# Fitting an antibody to a DUF1659 protein

A lone phenylalanine stands out among the leucines and lysines of this binding site. It belongs to the target, a DUF1659 domain-containing protein from Bacillota.

Target sequence: MAVTATPSDSRLQMKFQTGFDENGNPVVKTKTLNGVKSAAGNQDLYDIAQGLAGLQVHNLVTIRRIDEVELTESI

Starting antibody Fv: VH: EVHLVESGGGLVQPGRSLRLSCAASGFSSKFSLYHWVRQAPGKGLEWVSDIFTNLSIIGYADSVKGRFTVSRDNAKNSLYLQMNSLRGEDTAIYYCAKVQFGNKRGNYYEKDVWGQGTTVTVSS VL: DIQMTQSPILLSASVGDRVTITCRASQSIFLAVNWYQQRTNGSPRLLIYASSNLQSGVPSRFSGSGSGTDFTLTINSLQPDDEADYYCQQGDNLDIWTFGAGTRLEIK

Predicted starting complex, target first:
Amino acid sequence: MAVTATPSDSRLQMKFQTGFDENGNPVVKTKTLNGVKSAAGNQDLYDIAQGLAGLQVHNLVTIRRIDEVELTESI
Amino acid sequence: EVHLVESGGGLVQPGRSLRLSCAASGFSSKFSLYHWVRQAPGKGLEWVSDIFTNLSIIGYADSVKGRFTVSRDNAKNSLYLQMNSLRGEDTAIYYCAKVQFGNKRGNYYEKDVWGQGTTVTVSS
Amino acid sequence: DIQMTQSPILLSASVGDRVTITCRASQSIFLAVNWYQQRTNGSPRLLIYASSNLQSGVPSRFSGSGSGTDFTLTINSLQPDDEADYYCQQGDNLDIWTFGAGTRLEIK
Repeated sequence: MAVTATPSDSRLQMKFQTGFDENGNPVVKTKTLNGVKSAAGNQDLYDIAQGLAGLQVHNLVTIRRIDEVELTESI
Repeated sequence: EVHLVESGGGLVQPGRSLRLSCAASGFSSKFSLYHWVRQAPGKGLEWVSDIFTNLSIIGYADSVKGRFTVSRDNAKNSLYLQMNSLRGEDTAIYYCAKVQFGNKRGNYYEKDVWGQGTTVTVSS
Repeated sequence: DIQMTQSPILLSASVGDRVTITCRASQSIFLAVNWYQQRTNGSPRLLIYASSNLQSGVPSRFSGSGSGTDFTLTINSLQPDDEADYYCQQGDNLDIWTFGAGTRLEIK
């Protein structure tokens, strides 16, 4: 029996440094875009995250894609 | 330069459907964020939906979620807004707008572009 | 959802004046606020993006400022062509965008 991997929509996660806490450690806030097609290219996601960073004042410090797949038995 | 032309507006009865088009022409960057924004008579701007054309990331305002659907036709360089179950409060001028991102270090806006709008009237 | 409260609703001023339009967000804005101009019978036009950056082709008499919950559009040396409706807009959730109710600027 073979297993089929069915991808769900991916997520684009962006982390922005918004300041420092009382101990001087960086404070980071996360914004996540849902509904990214699983076939989207990594370079394309990186470029869009950088473009979106230009719409605001905080430094973009991390860009991640989060993929999810469901494994089922093939017929 | 980019040009946007909306079409498909008209007079329809409540509960009916209408499909708006946004035809884009001219130079287009690889990534574009398109917005549908509406303006009821004598009122302000209301965001309706958006789409990143190459990533199929789509957002909807709560007021239209489940009733409106955004889609695209890459061959025609066109975007569509399918509006189902129309209500009186959907009466507005509908604008298509495009935000272009810069490509190199490419986090700068270069230009935002708006069409002239197409009018939808929902009346009994 | 983040509410954008824009004031004043109506502003009347003379050529040469300095005017200020404000937006207050119901929650601290993490990303940014944009400002749009719409002349009578015209389509909206972006003036300011990311709270303080002047869009290409927009006269330098326009400026934006603010952070957190309070954002301001300033027009120095008001010109007759500045008569328009002005809107603030936020996209802090990236997939939900909100406009303020608008400010009508009339030139005496």

All structures and binding effects here are computed, not measured. Binder residues are marked HC (heavy chain) or LC (light chain), unmarked residues are the target's, and numbering is sequential along each chain. The reference is the best design so far.

## 1. HC p.Phe101Leu, LC p.Phe30Asp

Q: If these mutations were the only differences from the reference, would binding remain the same?

A: No, it is predicted to decrease. In the reference, HC Phe101 in CDR-H3 rests on Gly51 and Leu52, while LC Phe30 in CDR-L1 lies against Phe16, Thr18, Lys29, Lys31 and His58. Losing these rings probably costs packing, but the variant cannot be placed reliably.

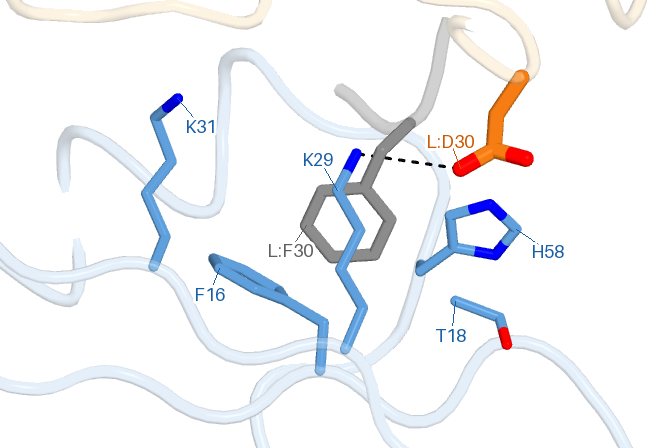
LC p.Phe30Asp, old side chain gray and new orange, with target Phe16, Lys29 and His58 in blue. In every panel, a dashed line is a polar contact in that particular model; the discussion ignores those that don't recur across predictions.

## 2. LC p.Ala32Thr, LC p.Ala50Leu

Q: True or false: this variant would outperform the reference in binding.

A: False, the predictions tie. Both alanines touch Gln56. LC Thr32 meets Leu55 instead, and LC Leu50 reaches both, so the extra bulk seems tolerated without benefit.

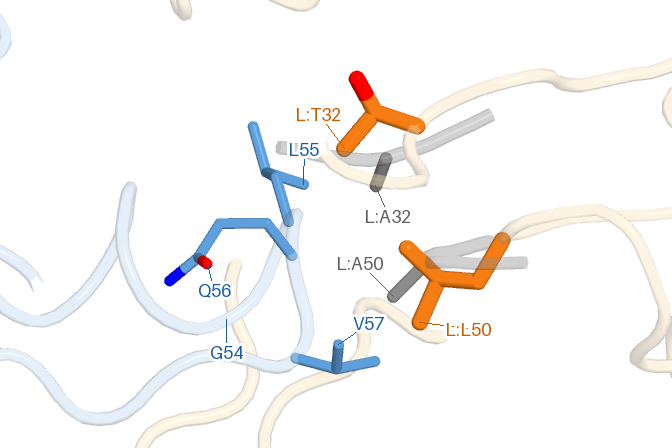
LC p.Ala32Thr and p.Ala50Leu beside target Leu55 and Gln56.

## 3. HC p.Phe31Pro, LC p.Asn53Arg

Q: Is this variant a stronger binder than the reference?

A: Yes, it is predicted to be stronger. HC Pro31 in CDR-H1 keeps the phenylalanine's contacts with helical Asp44 and Ile48 but loses Asp47. LC Arg53 in CDR-L2 grazes Gly54, Gln56 and Val57, where the shorter asparagine has no steady partner. These small shifts single out neither mutation. Both are carried forward.

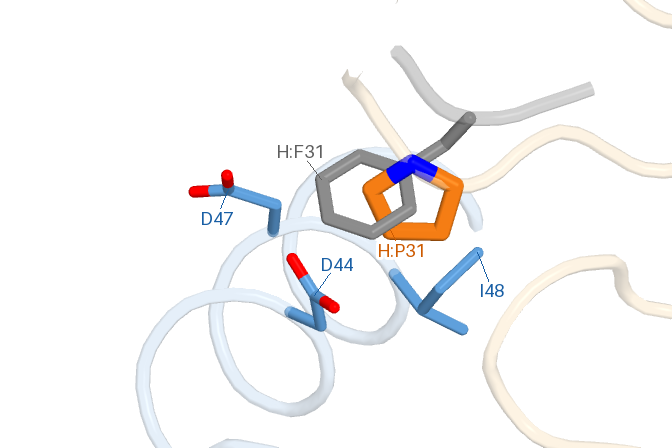
HC p.Phe31Pro beside target Asp44, Asp47 and Ile48.

## 4. HC p.Phe52Met, HC p.Phe101Arg

Q: Evaluate this pair: better binder, worse binder, or equivalent?

A: Worse, as modelled. HC Met52 in CDR-H2 preserves contact with Leu33, Ile48 and Leu52. HC Arg101 trades the ring's packing against Ile48, Gly51 and Leu52 for a hydrogen bond to the Asp47 backbone. A charged group probably suits this nonpolar helix face poorly.

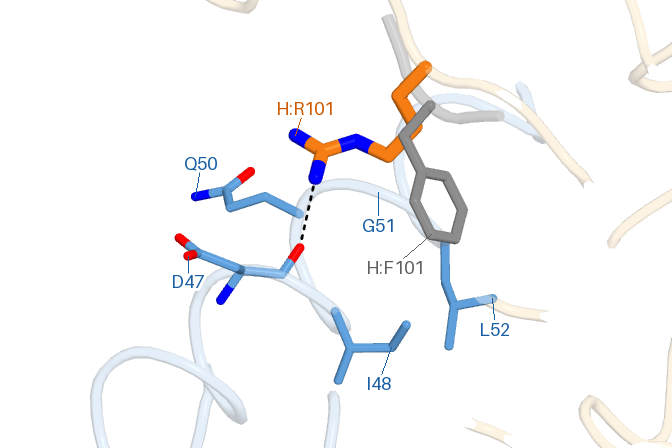
HC p.Phe101Arg beside target Asp47, Ile48, Gly51 and Leu52.

## 5. LC p.Phe30Asp, LC p.Asn93Asp

Q: Is binding diminished in this variant?

A: Yes, predicted binding is diminished. LC Asp30 hydrogen-bonds to His58 but gives up the ring's other partners, and neighbouring LC Leu31 leaves Phe16 and Lys31. LC Asp93 loses the asparagine's faint touch on Lys31. Neither acid gains a salt bridge to offset the lost packing.

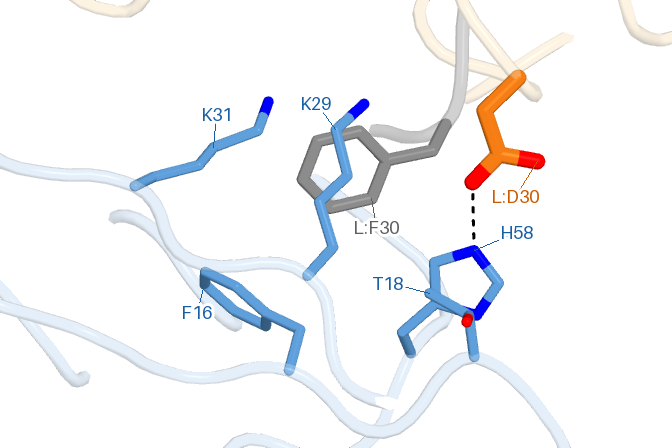
LC p.Phe30Asp beside target Phe16, Lys29, Lys31 and His58.

## 6. LC p.Leu31Val, LC p.Tyr49Gly

Q: With only these mutations, would binding remain the same?

A: No, it is expected to decrease. The shorter LC Val31 keeps Gln56 but misses Phe16 and Lys31. In the framework, LC Gly49 removes a ring that skims Gly54 and may support nearby loops. LC Phe30 also loses its backbone hydrogen bond to His58.

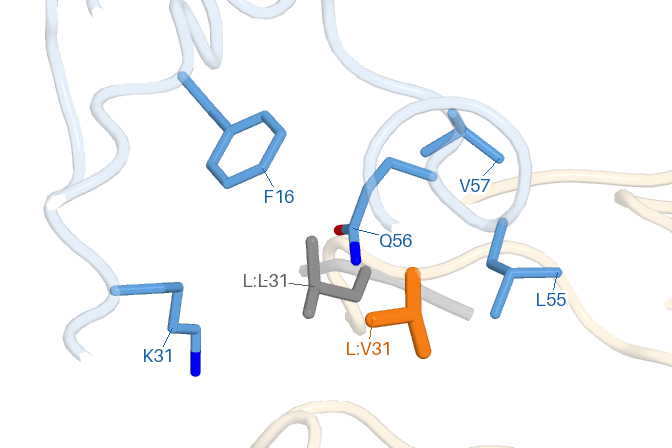
LC p.Leu31Val beside target Phe16, Lys31 and Gln56.

## 7. HC p.Pro31Phe, HC p.Phe52Tyr

Q: True or false: this variant would outperform the reference.

A: False, the two tie in computed binding. HC Phe31 regains Asp47, and HC Tyr52 covers Leu33, Ile48 and Leu52 just as phenylalanine does. This suggests that the hydroxyl is tolerated and the proline is not essential.

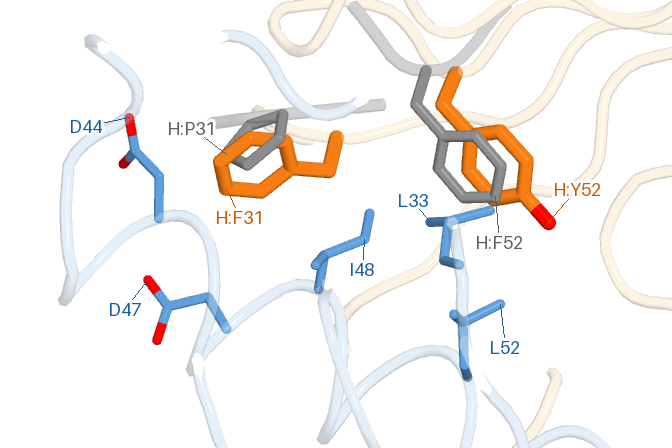
HC p.Pro31Phe and p.Phe52Tyr beside target Leu33, Asp47 and Ile48.

## 8. HC p.Ile57Met, LC p.Asn93Trp

Q: Is this variant a stronger binder than the reference?

A: No, it is predicted to be weaker. HC Met57 retains Leu33 and Val36. LC Trp93 in CDR-L3 newly reaches Met14, Leu33 and Leu52, but HC Phe52 loses Leu33 and LC Asp92 loses its backbone hydrogen bond to Lys31. The bulky indole may displace more useful contacts than it adds.

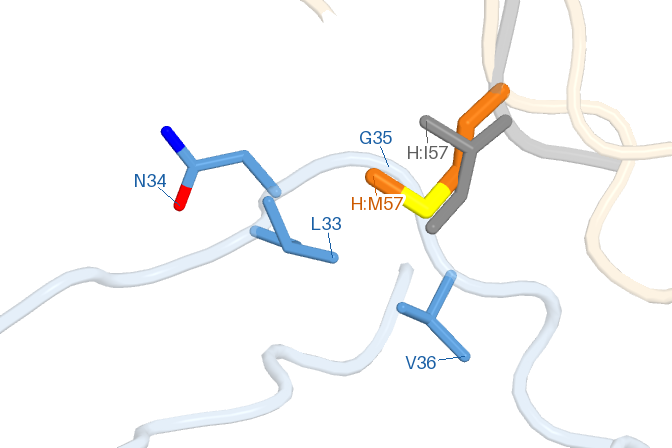
HC p.Ile57Met beside target Leu33 and Val36.

## 9. LC p.Leu31Tyr, LC p.Asp95Gln

Q: Evaluate these mutations: better binder, worse binder, or equivalent?

A: Better, by prediction. LC Tyr31 keeps Gln56, exchanges Phe16 and Lys31 for Leu52 and Leu55, and hydrogen-bonds to the Leu52 backbone. LC Gln95 has no steady partner here, but removes a charge from beside nonpolar Leu33. Either could help, and both join the reference.

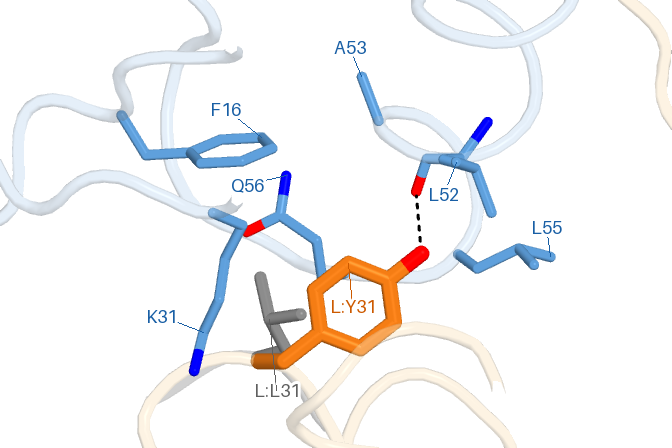
LC p.Leu31Tyr beside target Leu52, Leu55 and Gln56.

## 10. HC p.Phe52Asn, LC p.Asp92Tyr

Q: Is binding diminished in this variant?

A: Yes, modelled binding is greatly diminished. In the reference, HC Phe52 covers Leu33 and Ile48, and LC Asp92 holds Lys31 through a salt bridge and a backbone hydrogen bond. Removing both ring and charge plausibly costs two anchors, though no dependable arrangement emerges to check this.

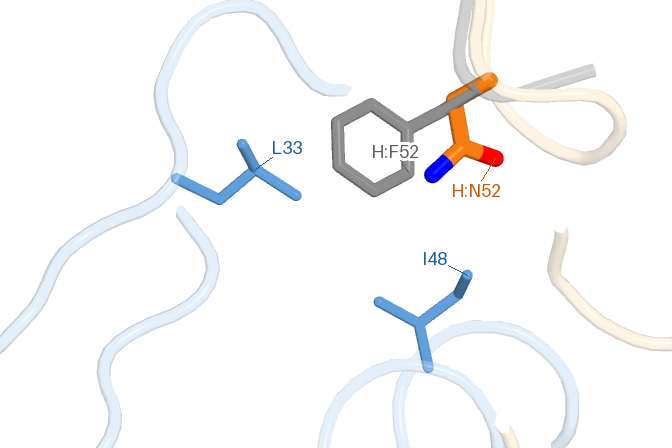
HC p.Phe52Asn, laid onto the reference's pose, beside target Leu33 and Ile48.

## 11. HC p.Pro31Phe, LC p.Tyr49Asn

Q: If only these residues changed, would binding remain the same?

A: No, it is predicted to fall sharply. HC Phe31 keeps Asp44 and Ile48, while LC Asn49 still grazes Gly54 but no longer Leu55. Such local changes hardly explain the drop. Elsewhere, HC Phe52 loses Leu33 and HC Phe101 loses Ile48, although other contacts form. Since variant 7 tolerates HC Phe31, suspicion falls on losing the framework tyrosine.

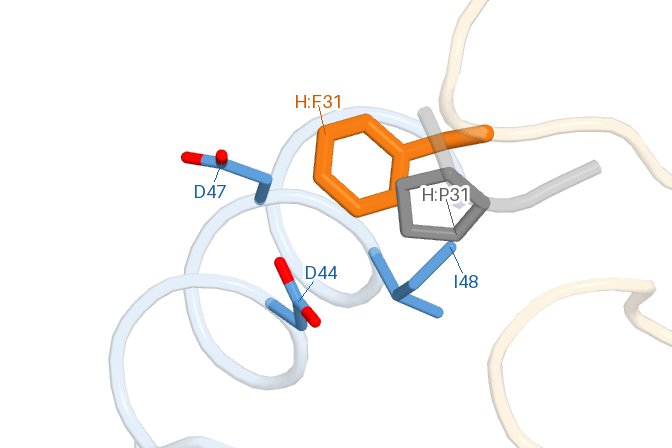
HC p.Pro31Phe beside target Asp44, Asp47 and Ile48.

## 12. HC p.Phe52Leu, HC p.Ile57Leu

Q: True or false: this variant would outperform the reference.

A: False, it is expected to underperform by a wide margin. HC Leu52 keeps Ile48 but loses Leu33, and HC Leu57 loses Val36. Across the interface, LC Tyr31 no longer hydrogen-bonds to the Leu52 backbone. Shape apparently matters here as well as hydrophobicity.

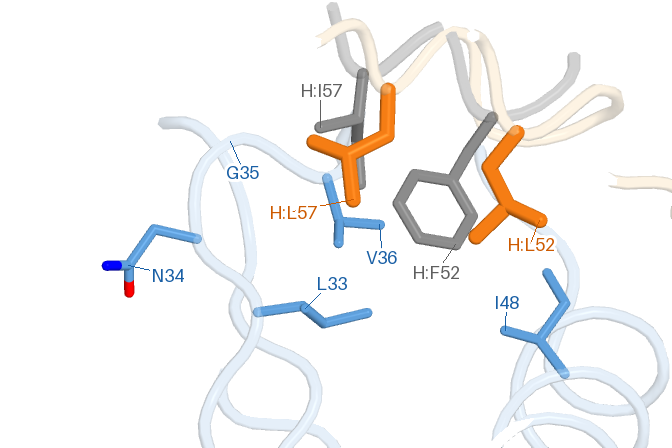
HC p.Phe52Leu and p.Ile57Leu beside target Leu33, Val36 and Ile48.

## 13. HC p.Ile57Ala, LC p.Ala32Asp

Q: Is this variant a stronger binder than the reference?

A: Yes, computed binding is stronger. HC Ala57 gives up Gly35 but keeps Leu33 and Val36. Its small size may let CDR-H2 settle closer, since HC Leu55 gains Val36 and a backbone-to-backbone hydrogen bond with Lys37. LC Asp32, like the alanine, only brushes Leu55, while LC Tyr31 gains Phe16. Both mutations are kept, their contributions unresolved.

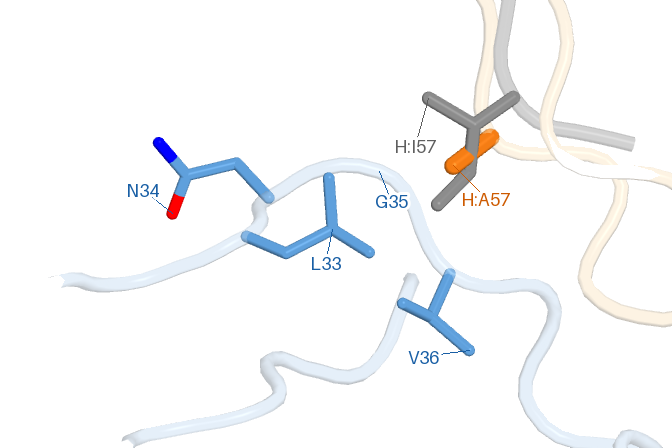
HC p.Ile57Ala beside target Leu33, Gly35 and Val36.

## 14. HC p.Phe52Met, LC p.Tyr31Asn

Q: Evaluate this pair: better binder, worse binder, or equivalent?

A: Far worse, as predicted. HC Met52 retains the ring's partners. LC Asn31 merely skims Leu55 and Gln56, forfeiting tyrosine's packing against Phe16, Lys31 and Leu52 and its hydrogen bond. Asparagine is probably too short, though the methionine may share the blame.

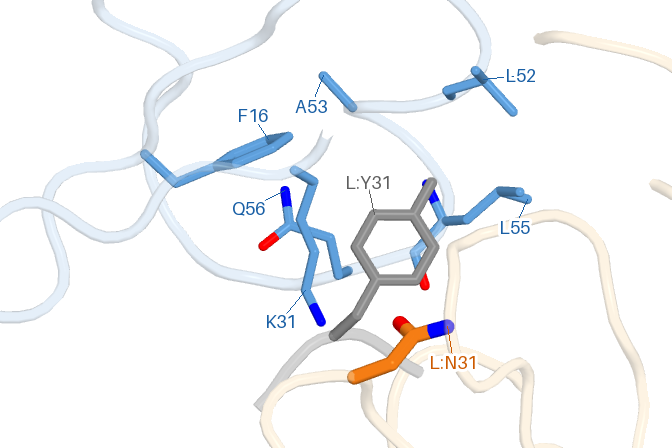
LC p.Tyr31Asn beside target Phe16, Lys31, Leu52 and Gln56.

## 15. HC p.Leu33Ile, LC p.Phe30Asp

Q: Is binding diminished in this variant?

A: No, predicted binding is about the same. HC Ile33 adds faint contact with Ile48 and Leu52. LC Asp30 sacrifices most of the ring's packing and hydrogen-bonds to His58, but now also forms a salt bridge with Lys29. LC Asp32, absent from variants 1 and 5, pairs with Lys29 and Lys31. These charges may repay the lost packing. Neither mutation is kept.

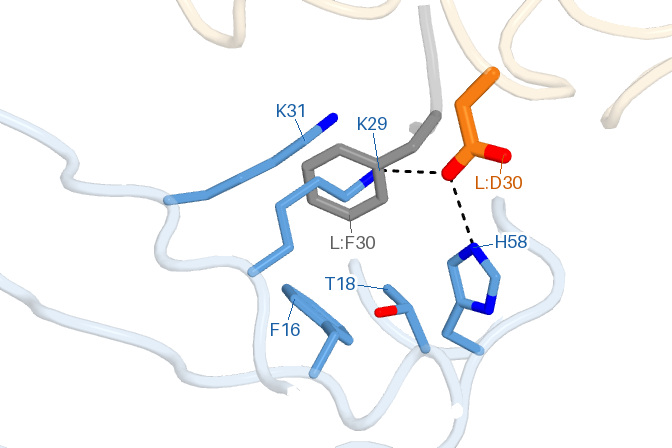
LC p.Phe30Asp beside target Lys29, Lys31 and His58.

## What the predictions favor

The best design is variant 13: VH: EVHLVESGGGLVQPGRSLRLSCAASGFSSKPSLYHWVRQAPGKGLEWVSDIFTNLSAIGYADSVKGRFTVSRDNAKNSLYLQMNSLRGEDTAIYYCAKVQFGNKRGNYYEKDVWGQGTTVTVSS VL: DIQMTQSPILLSASVGDRVTITCRASQSIFYDVNWYQQRTNGSPRLLIYASSRLQSGVPSRFSGSGSGTDFTLTINSLQPDDEADYYCQQGDNLQIWTFGAGTRLEIK

It carries HC p.Phe31Pro and p.Ile57Ala with LC p.Leu31Tyr, p.Ala32Asp, p.Asn53Arg and p.Asp95Gln. It is predicted to bind far better than the start, through a confidently modelled interface.

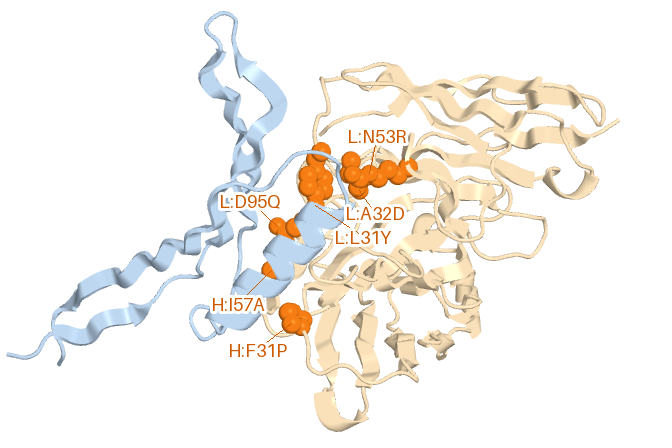
The final complex, target pale blue and binder pale orange, with side chains that differ from the start as orange spheres.

The predictions favor aromatic rings over the target's nonpolar Leu33, Ile48 and Leu52: phenylalanine or tyrosine at HC 52, and phenylalanine at HC 101. They favor tyrosine at LC 31, which combines packing with a hydrogen bond, and aspartate at LC 92, facing Lys31. Small HC Ala57 and nonpolar HC Leu55 suit the loop around Val36. LC Phe30 suits the patch around Phe16, where aspartate breaks even only alongside new salt bridges.

They disfavor shortening LC 31, replacing framework LC Tyr49, crowding LC 93, or removing the rings at HC 52 and HC 101. Because every variant pairs two mutations, each single-position preference remains an inference.